The target is a DUF6916 family protein from Sphingomonadales.

Target sequence: MSNTECIGWSDFAGREGRAYTLQAGGDLHEVTLEHAKHLGGAIRAGGSFRLAFRGPCEPVLPQAVYRLQGEDFDGEIFLVPISRDDTGTLYEAIFN

Starting nanobody, numbered sequentially along its chain: EVQLVESGGGLVQAGGSLRLSCVASGIILEDHIIAWYRQPPGNERDWVATIHRDSPLYADSVKGRFTVSRDNAKNTLYLQMNSLEPEDTATYYCWDYENDIWGQGTLVTVSS

Backbone model:
């Protein structure tokens, strides 16, 4: 499942360390943008990129579309839980 | 240079089992977040499972049927697929999160 074309690299570039809220049904989960990596390419305006967000160890949210809200961002993103350890659960979003 | 090479795909009847392998070079798999993805014919790649150290995570669609594991001596990731269904038909890829490197893929076809 692809993320929307309205979201671009400029929405996340330089924003590692910022806190965001994920809305999962009626529940809110705090996550921190841990990595933002520009991949480049010609398909997406501004180039492809990937993000990694760190949230609590529990619960592990399933792969799905979530509403992500931050200081200057409000949008839907598709997240995949790719790792869990004692520092939290890491989620990835890829924008191709 | 980092390289991932998948193998073990093939044709199998519904209800059957296969084990896929992903052999890595240029990295030590134990230290990386490594995942299996699959791309069904005509569709986008879907996440299947991840292992980080000894902590596996699975997509809901494969929980209880698939098991990811790693052999550190062989620097090889495995995906054991049991109770296969036609919907599991796809090209399966291994992926290294840290380097954003994919293997070439191995085709699994599950016949009804």
């Amino acid at each position: 499942m692809s993320n929307t074309e309205c979201i671009g690299w400029s929405d996340f570039a330089g924003r590692e360390g910022r806190a965001y809220t994920l809305q999962a049904g009626g529940d809110l989960h705090e996550v921190t943008l841990e990595h933002a990596k520009h991949l480049g390419g010609a398909i997406r305006a501004g180039g492809s990129f990937r993000l990694a967000f760190r949230g609590p160890c529990e619960p592990v949210l399933p792969q799905a579309v979530y509403r992500l809200q931050g200081e200057d961002f409000d949008g839907e993103i598709f997240l995949v839980p790719i790792s869990r350890d004692d520092t939290g659960t890491l989620y990835e979003a890829i924008f191709n | 240079e980092v390289q991932l090479v998948e193998s073990g795909g093939g044709l199998v009847q519904a209800g059957g089992s296969l084990r896929l392998s992903c052999v890595a070079s240029g990295i030590i798999l134990e230290d990386h977040i490594i995942a299996w993805y699959r791309q069904p014919p005509g569709n986008e790649r879907d996440w299947v499972a991840t292992i980080h150290r000894d902590s596996p995570l699975y997509a809901d669609s494969v929980k209880g049927r698939f098991t990811v594991s790693r052999d550190n001596a062989k620097n090889t990731l495995y995906l054991q697929m049991n109770s296969l269904e036609p919907e599991d038909t796809a090209t399966y890829y291994c992926w290294d999160y840290e380097n954003d490197i994919w293997g070439q893929g191995t085709l699994v076809t599950v016949s009804s």

All structures and binding effects described here come from computational prediction rather than from laboratory measurement.

What happens when the starting nanobody takes H52->D in CDR2, with Y97->F and D100->P in CDR3? The candidate is predicted to boost binding greatly, and it becomes the reference against which the next is judged. D52 keeps the histidine's hydrogen bond to target S83. Y97 lay against target R50, I82 and L90, whereas F97, lacking the hydroxyl, nestles among H35, R50, A52, L90 and E92 and retains the backbone hydrogen bond to R50. Position 100 trades contact with target R50 for K37 and L39, whose hydrocarbon portions plausibly suit a proline ring.

Elsewhere, binder Y37 gains a hydrogen bond to target E92 and contact with I94, and binder T50 now bonds to the backbone of target I82. Binder I33 loses touch with target I82, and binder S55 gives up its bond to the backbone of target R84. With three changes arriving together, none can claim the gain alone.

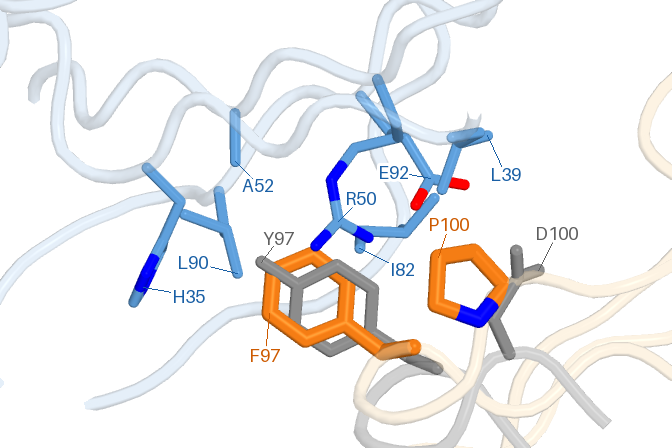
Y97->F and D100->P near target H35, L39, R50, A52, L90 and E92, with old side chains in gray, new ones in orange and target residues in blue. The close-ups each come from a single predicted structure, whose polar contacts are dashed; the discussion ignores those that don't recur across predictions.

How does the nanobody respond to F97->Q? The change is predicted to be deleterious, so phenylalanine stays. The binder adopts a different pose, in which Q97 leaves the patch around target R50 and L90, touches K37, and hydrogen bonds with K37 and the backbone of H38. A flexible amide is probably a poor substitute for a broad aromatic face, even when it finds polar partners.

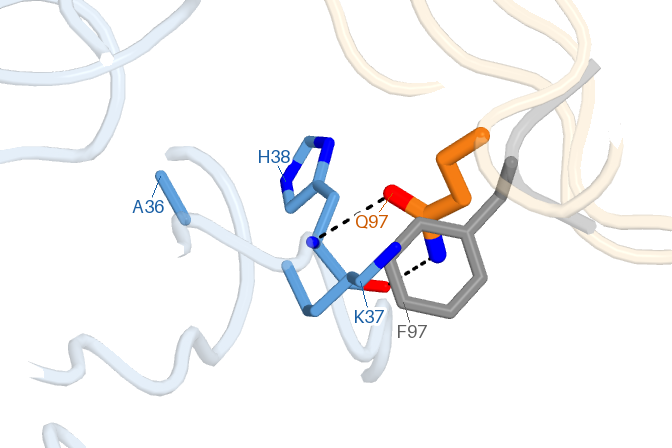
F97->Q near target A36, K37 and H38, with the old binder laid onto the new pose.

What about T50->V, D52->Y and L57->N, all in CDR2? This candidate comes out far behind in the prediction, with no reliable docking arrangement, and is dropped. In the reference, these residues line the target strand from P81 to S83. Valine lacks the hydroxyl with which T50 can bond to the I82 backbone, tyrosine is much bulkier than the aspartate at S83, and asparagine puts a polar group where leucine meets P81 and S83. Any of these could contribute.

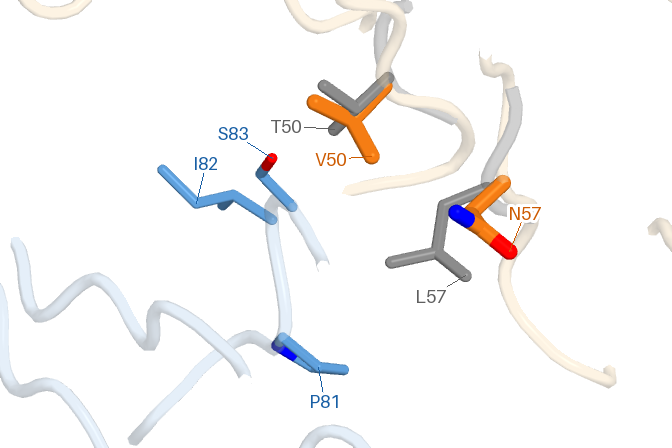
L57->N and T50->V near target P81, I82 and S83, with the variant laid onto the earlier design's pose.

How do D52->E and P100->N fare together? The pair is computed to be strongly unfavorable and is not kept. The binder has no dependable placement, so its new contacts are unknown. Glutamate preserves the charge but adds a carbon, which may spoil the geometry of the bond to target S83, while asparagine removes the rigid ring beside target K37 and L39. The two effects cannot be separated here.

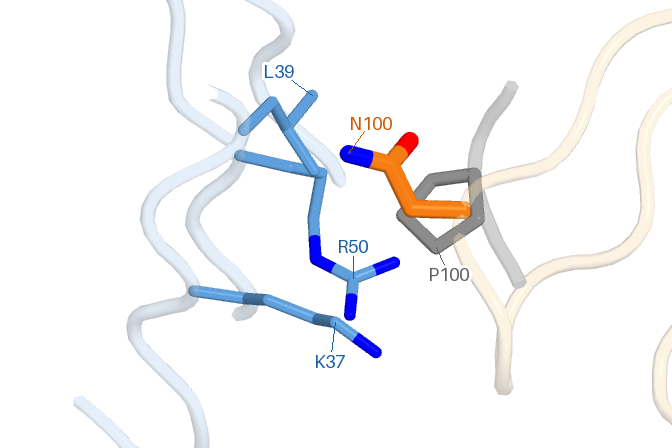
P100->N near target K37, L39 and R50, with the variant laid onto the earlier design's pose.

What comes of I33->V in CDR1 combined with D54->G in CDR2? Together they are predicted to diminish binding sharply, and the reference stands. No convincing complex emerges. Binder I33 rests against target S83, and valine offers a little less reach. D54 has no lasting contact with the target, but glycine could loosen the loop that presents D52. Either explanation, or both, may apply.

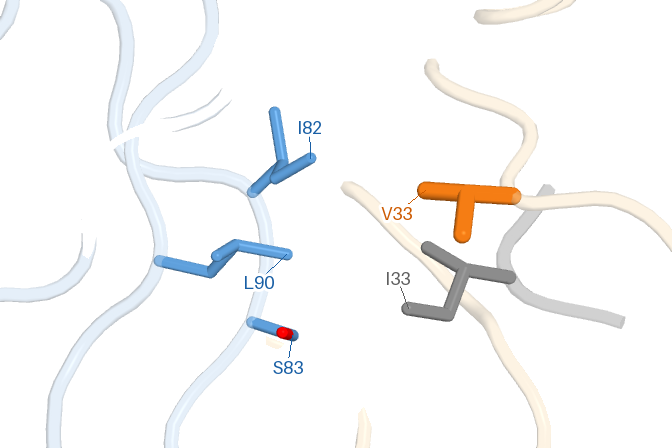
I33->V near target I82, S83 and L90.

And if serine goes into both CDR2 and CDR3, as D52->S and E98->S? The result is predicted to be highly damaging, leaving the pose unresolved, and both changes are discarded. Serine can hydrogen bond, but may be too short to replace D52 at target S83. Binder E98 bonds to target K37 through its backbone, which serine also has, so any cost there would more likely involve loop shape or the lost negative charge.

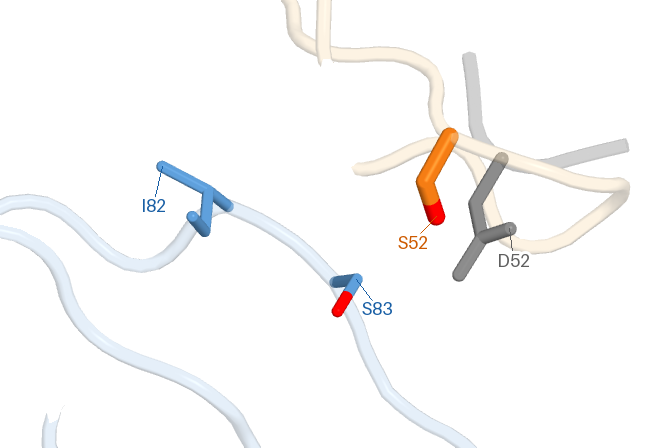
D52->S near target I82 and S83.

What does F97->R do? It is computed to be very unfavorable, and phenylalanine again remains. The contacts of F97 with target H35, R50, A52, L90 and E92 give way to an uncertain placement. Arginine might in principle pair with E92, but it also brings positive charge toward the target's own R50. Taken with the glutamine result, this suggests that the site prefers an aromatic ring to a long polar chain.

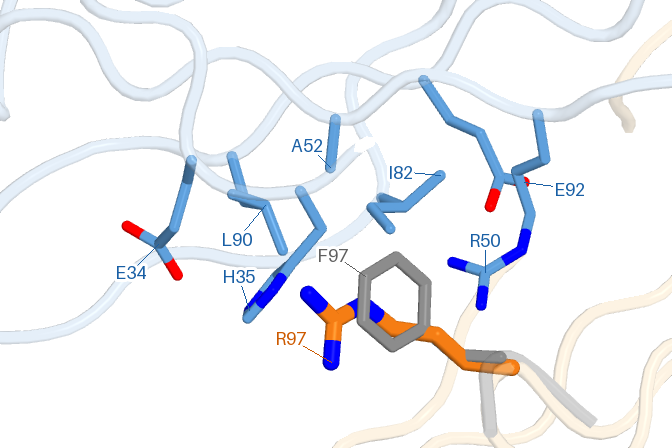
F97->R near target H35, R50, A52, L90 and E92.

How does I34->M in CDR1 compare? It comes out behind in the prediction and is set aside. Neither residue makes sustained contact with the target, so the contacts do not explain the loss. One possibility is that the branched isoleucine better supports the nanobody's fold next to I33.

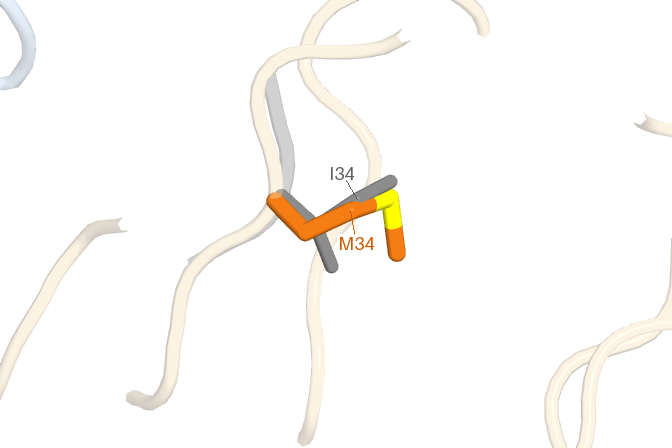
I34->M, with no target residue close enough to be drawn.

What follows from exchanging one CDR3 aromatic for another with W95->Y? The exchange is predicted to be deleterious, so tryptophan is retained. Y95 does much the same local job, hydrogen bonding to target E92 and lying against E92 and I94. The differences appear around it: binder Y37 and W102 both lose contact with target I94, and F97 loses target H35, although binder N99 gains a backbone bond to target K37. The larger indole may help seat the neighboring aromatic residues.

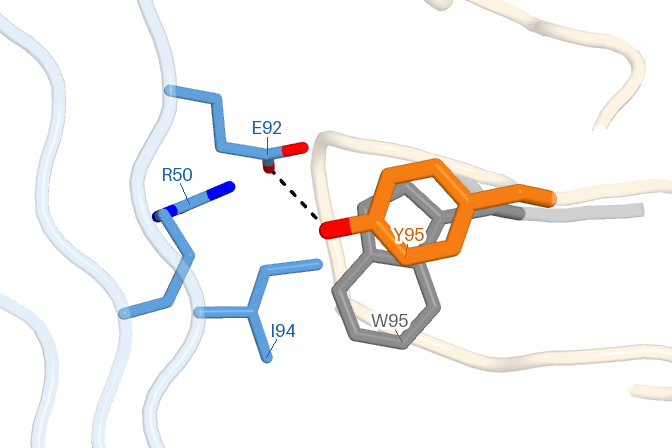
W95->Y near target R50, E92 and I94.

Where do T50->V, D52->S and P100->Y lead? This combination is predicted to diminish binding severely and goes no further. It yields no trustworthy pose. It removes the hydroxyl beside the target's I82 backbone, shortens the partner of target S83, and swaps the compact proline at target K37 and L39 for a large ring. The first two changes have appeared in other losing combinations, but neither has been tried alone.

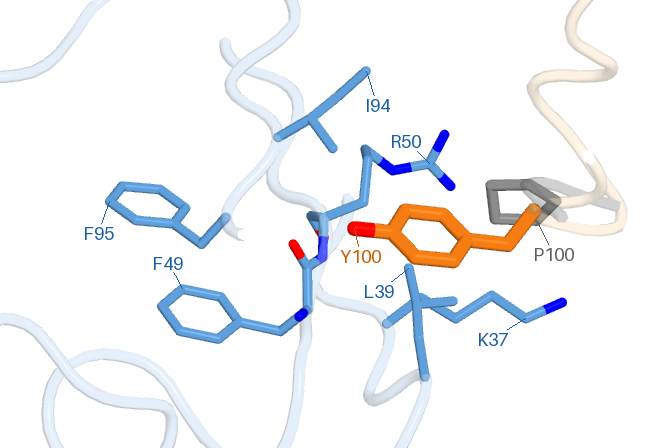
P100->Y near target K37, L39, R50 and I94, with the variant laid onto the earlier design's pose.

What is the effect of I28->N and L29->I in CDR1? The pair is predicted to be advantageous, and this candidate becomes the reference. Neither position touches the target consistently, before or after, so the contacts offer no explanation. An indirect effect on the loop's conformation is conceivable, and the credit cannot be divided between the two.

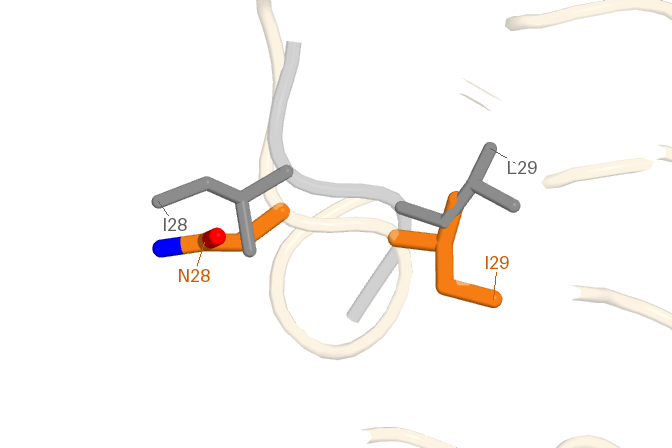
I28->N and L29->I, with no target residue close enough to be drawn.

What if P100->D restores the original residue at this CDR3 position? The reversal comes out far behind in the prediction, so proline stays. Aspartate might seem a natural match for target K37 and R50, and it did touch R50 in the starting design. Here, however, the contacts with K37 and L39 are replaced by no well-defined complex at all. This single change shows that proline matters in the current design, probably through its nonpolar ring, its restraint of the loop, or both.

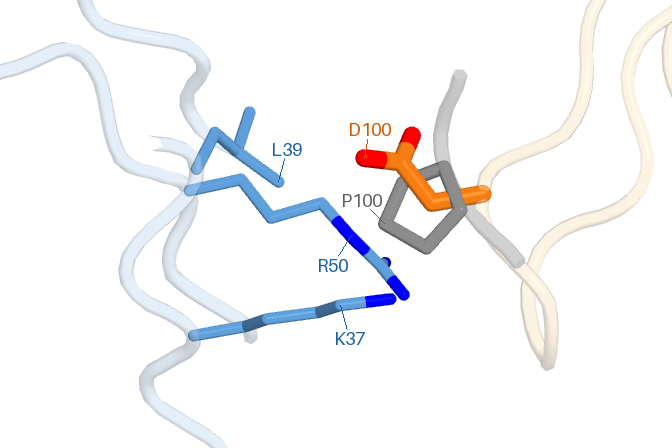
P100->D near target K37, L39 and R50.

How does removing a methyl group with T50->S play out? The change is predicted to be beneficial and is carried into the reference. Like threonine, binder S50 touches target I82 and hydrogen bonds to its backbone. The unchanged contacts do not reveal the source of the gain, though a smaller side chain may let the hydroxyl settle more comfortably against the strand.

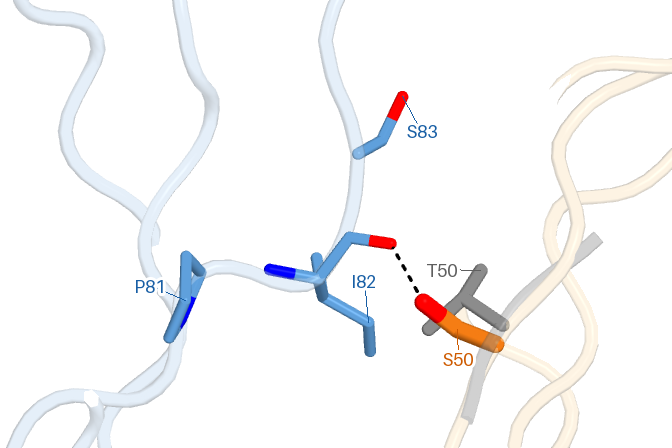
T50->S near target P81, I82 and S83.

What does serine do in CDR1, with I33->S? It is computed to be strongly unfavorable, and isoleucine is kept. In the current reference, I33 leans on both target I82 and S83, while the serine candidate cannot be placed with confidence. A small polar residue presumably fails to supply the hydrophobic cover that this stretch of strand receives from isoleucine.

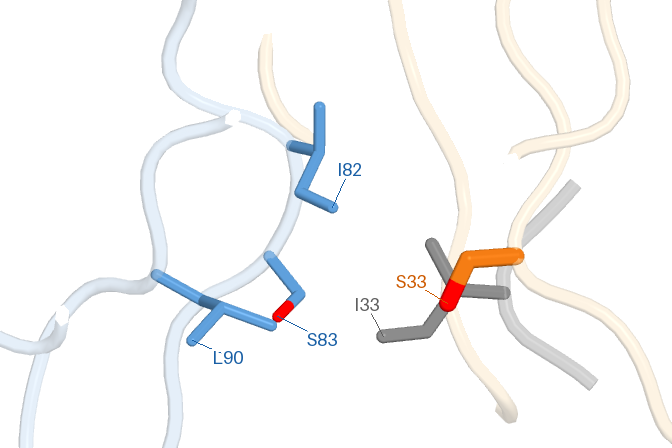
I33->S near target I82, S83 and L90.

What happens when I33->S is joined by D52->L and P100->V? The trio is predicted to be severely damaging and is not adopted. Again, no credible pose appears. Leucine would remove the like-charge proximity of binder D52 to target D85, but its side chain cannot hydrogen bond to S83. Valine stays nonpolar beside target K37 and L39 without proline's backbone constraint. Since I33->S alone causes a large predicted loss, little can be concluded about the other two.

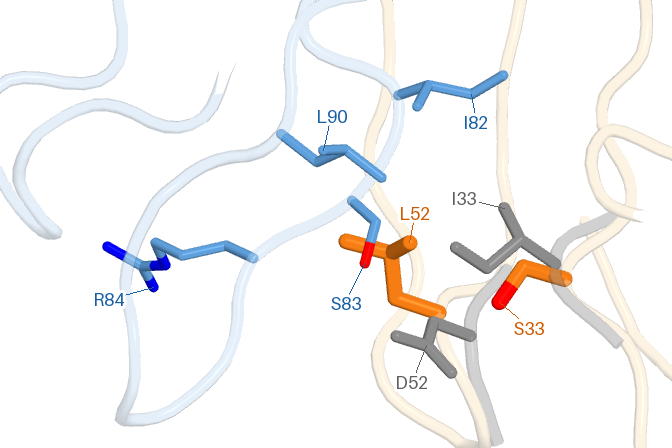
D52->L and I33->S near target I82, S83, R84 and L90, with the variant laid onto the earlier design's pose.

How does S50->N in CDR2 turn out? It is predicted to diminish binding greatly, so serine remains. S50 sits against target I82 and bonds to its backbone, whereas the asparagine candidate finds no reliable fit. An amide can also hydrogen bond, but it is longer and bulkier. The order of serine, then threonine, then asparagine suggests a tight space suited to a small hydroxyl.

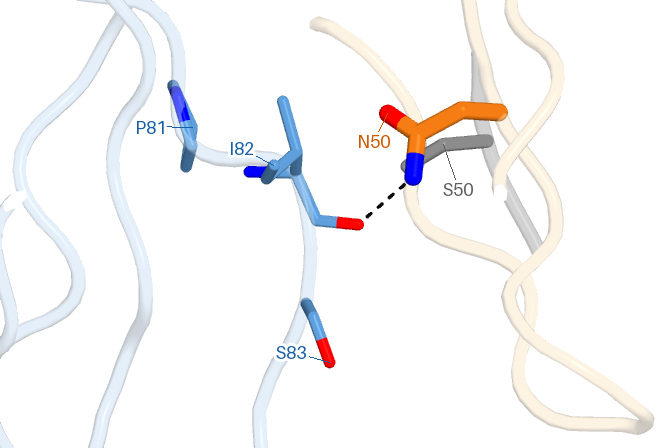
S50->N near target P81, I82 and S83.

The best design overall carries I28->N, L29->I, T50->S, H52->D, Y97->F and D100->P. It comes out far ahead of the starting nanobody in the prediction, with a confidently modelled interface.

Final sequence: EVQLVESGGGLVQAGGSLRLSCVASGINIEDHIIAWYRQPPGNERDWVASIDRDSPLYADSVKGRFTVSRDNAKNTLYLQMNSLEPEDTATYYCWDFENPIWGQGTLVTVSS

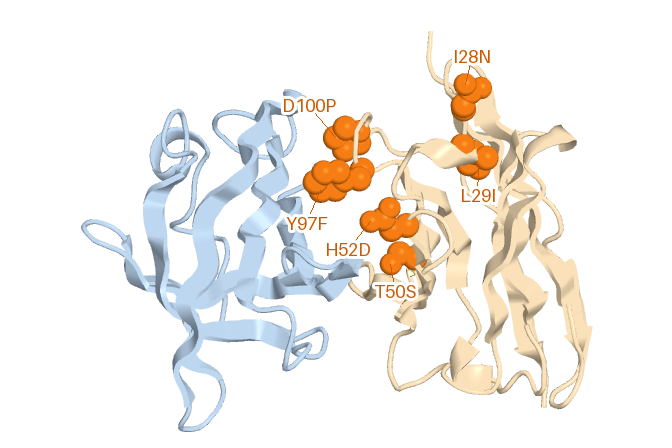
The whole final complex, with the target in pale blue, the binder in pale orange and side chains that differ from the start as orange spheres.

The predictions favor a binder that covers the target's strands with nonpolar side chains and adds well-placed hydrogen bonds. Along target I82 and S83, that means hydrophobic I33, supported by binder A35 and L57, and a small hydroxyl at binder position 50 for the I82 backbone. Binder D52 bonds to target S83, although its contribution is never isolated, and binder R53 forms a salt bridge with target D85. Framework W47 covers target Q63, V80 and P81.

On the CDR3 side, the predictions favor phenylalanine at 97 for the patch around target R50, A52 and L90, and proline at 100 against target K37 and L39, with the backbone of binder E98 bonding to K37. Tryptophan is preferred to tyrosine at 95, where it meets target E92 and I94 alongside binder Y37, while binder W102 contacts target I94 and N96. Away from the interface, they favor keeping I34 and the N28 and I29 pair. They argue against long polar residues at 97, aspartate at 100, serine at 33 and asparagine at 50, and none of the combinations that replace D52 holds up.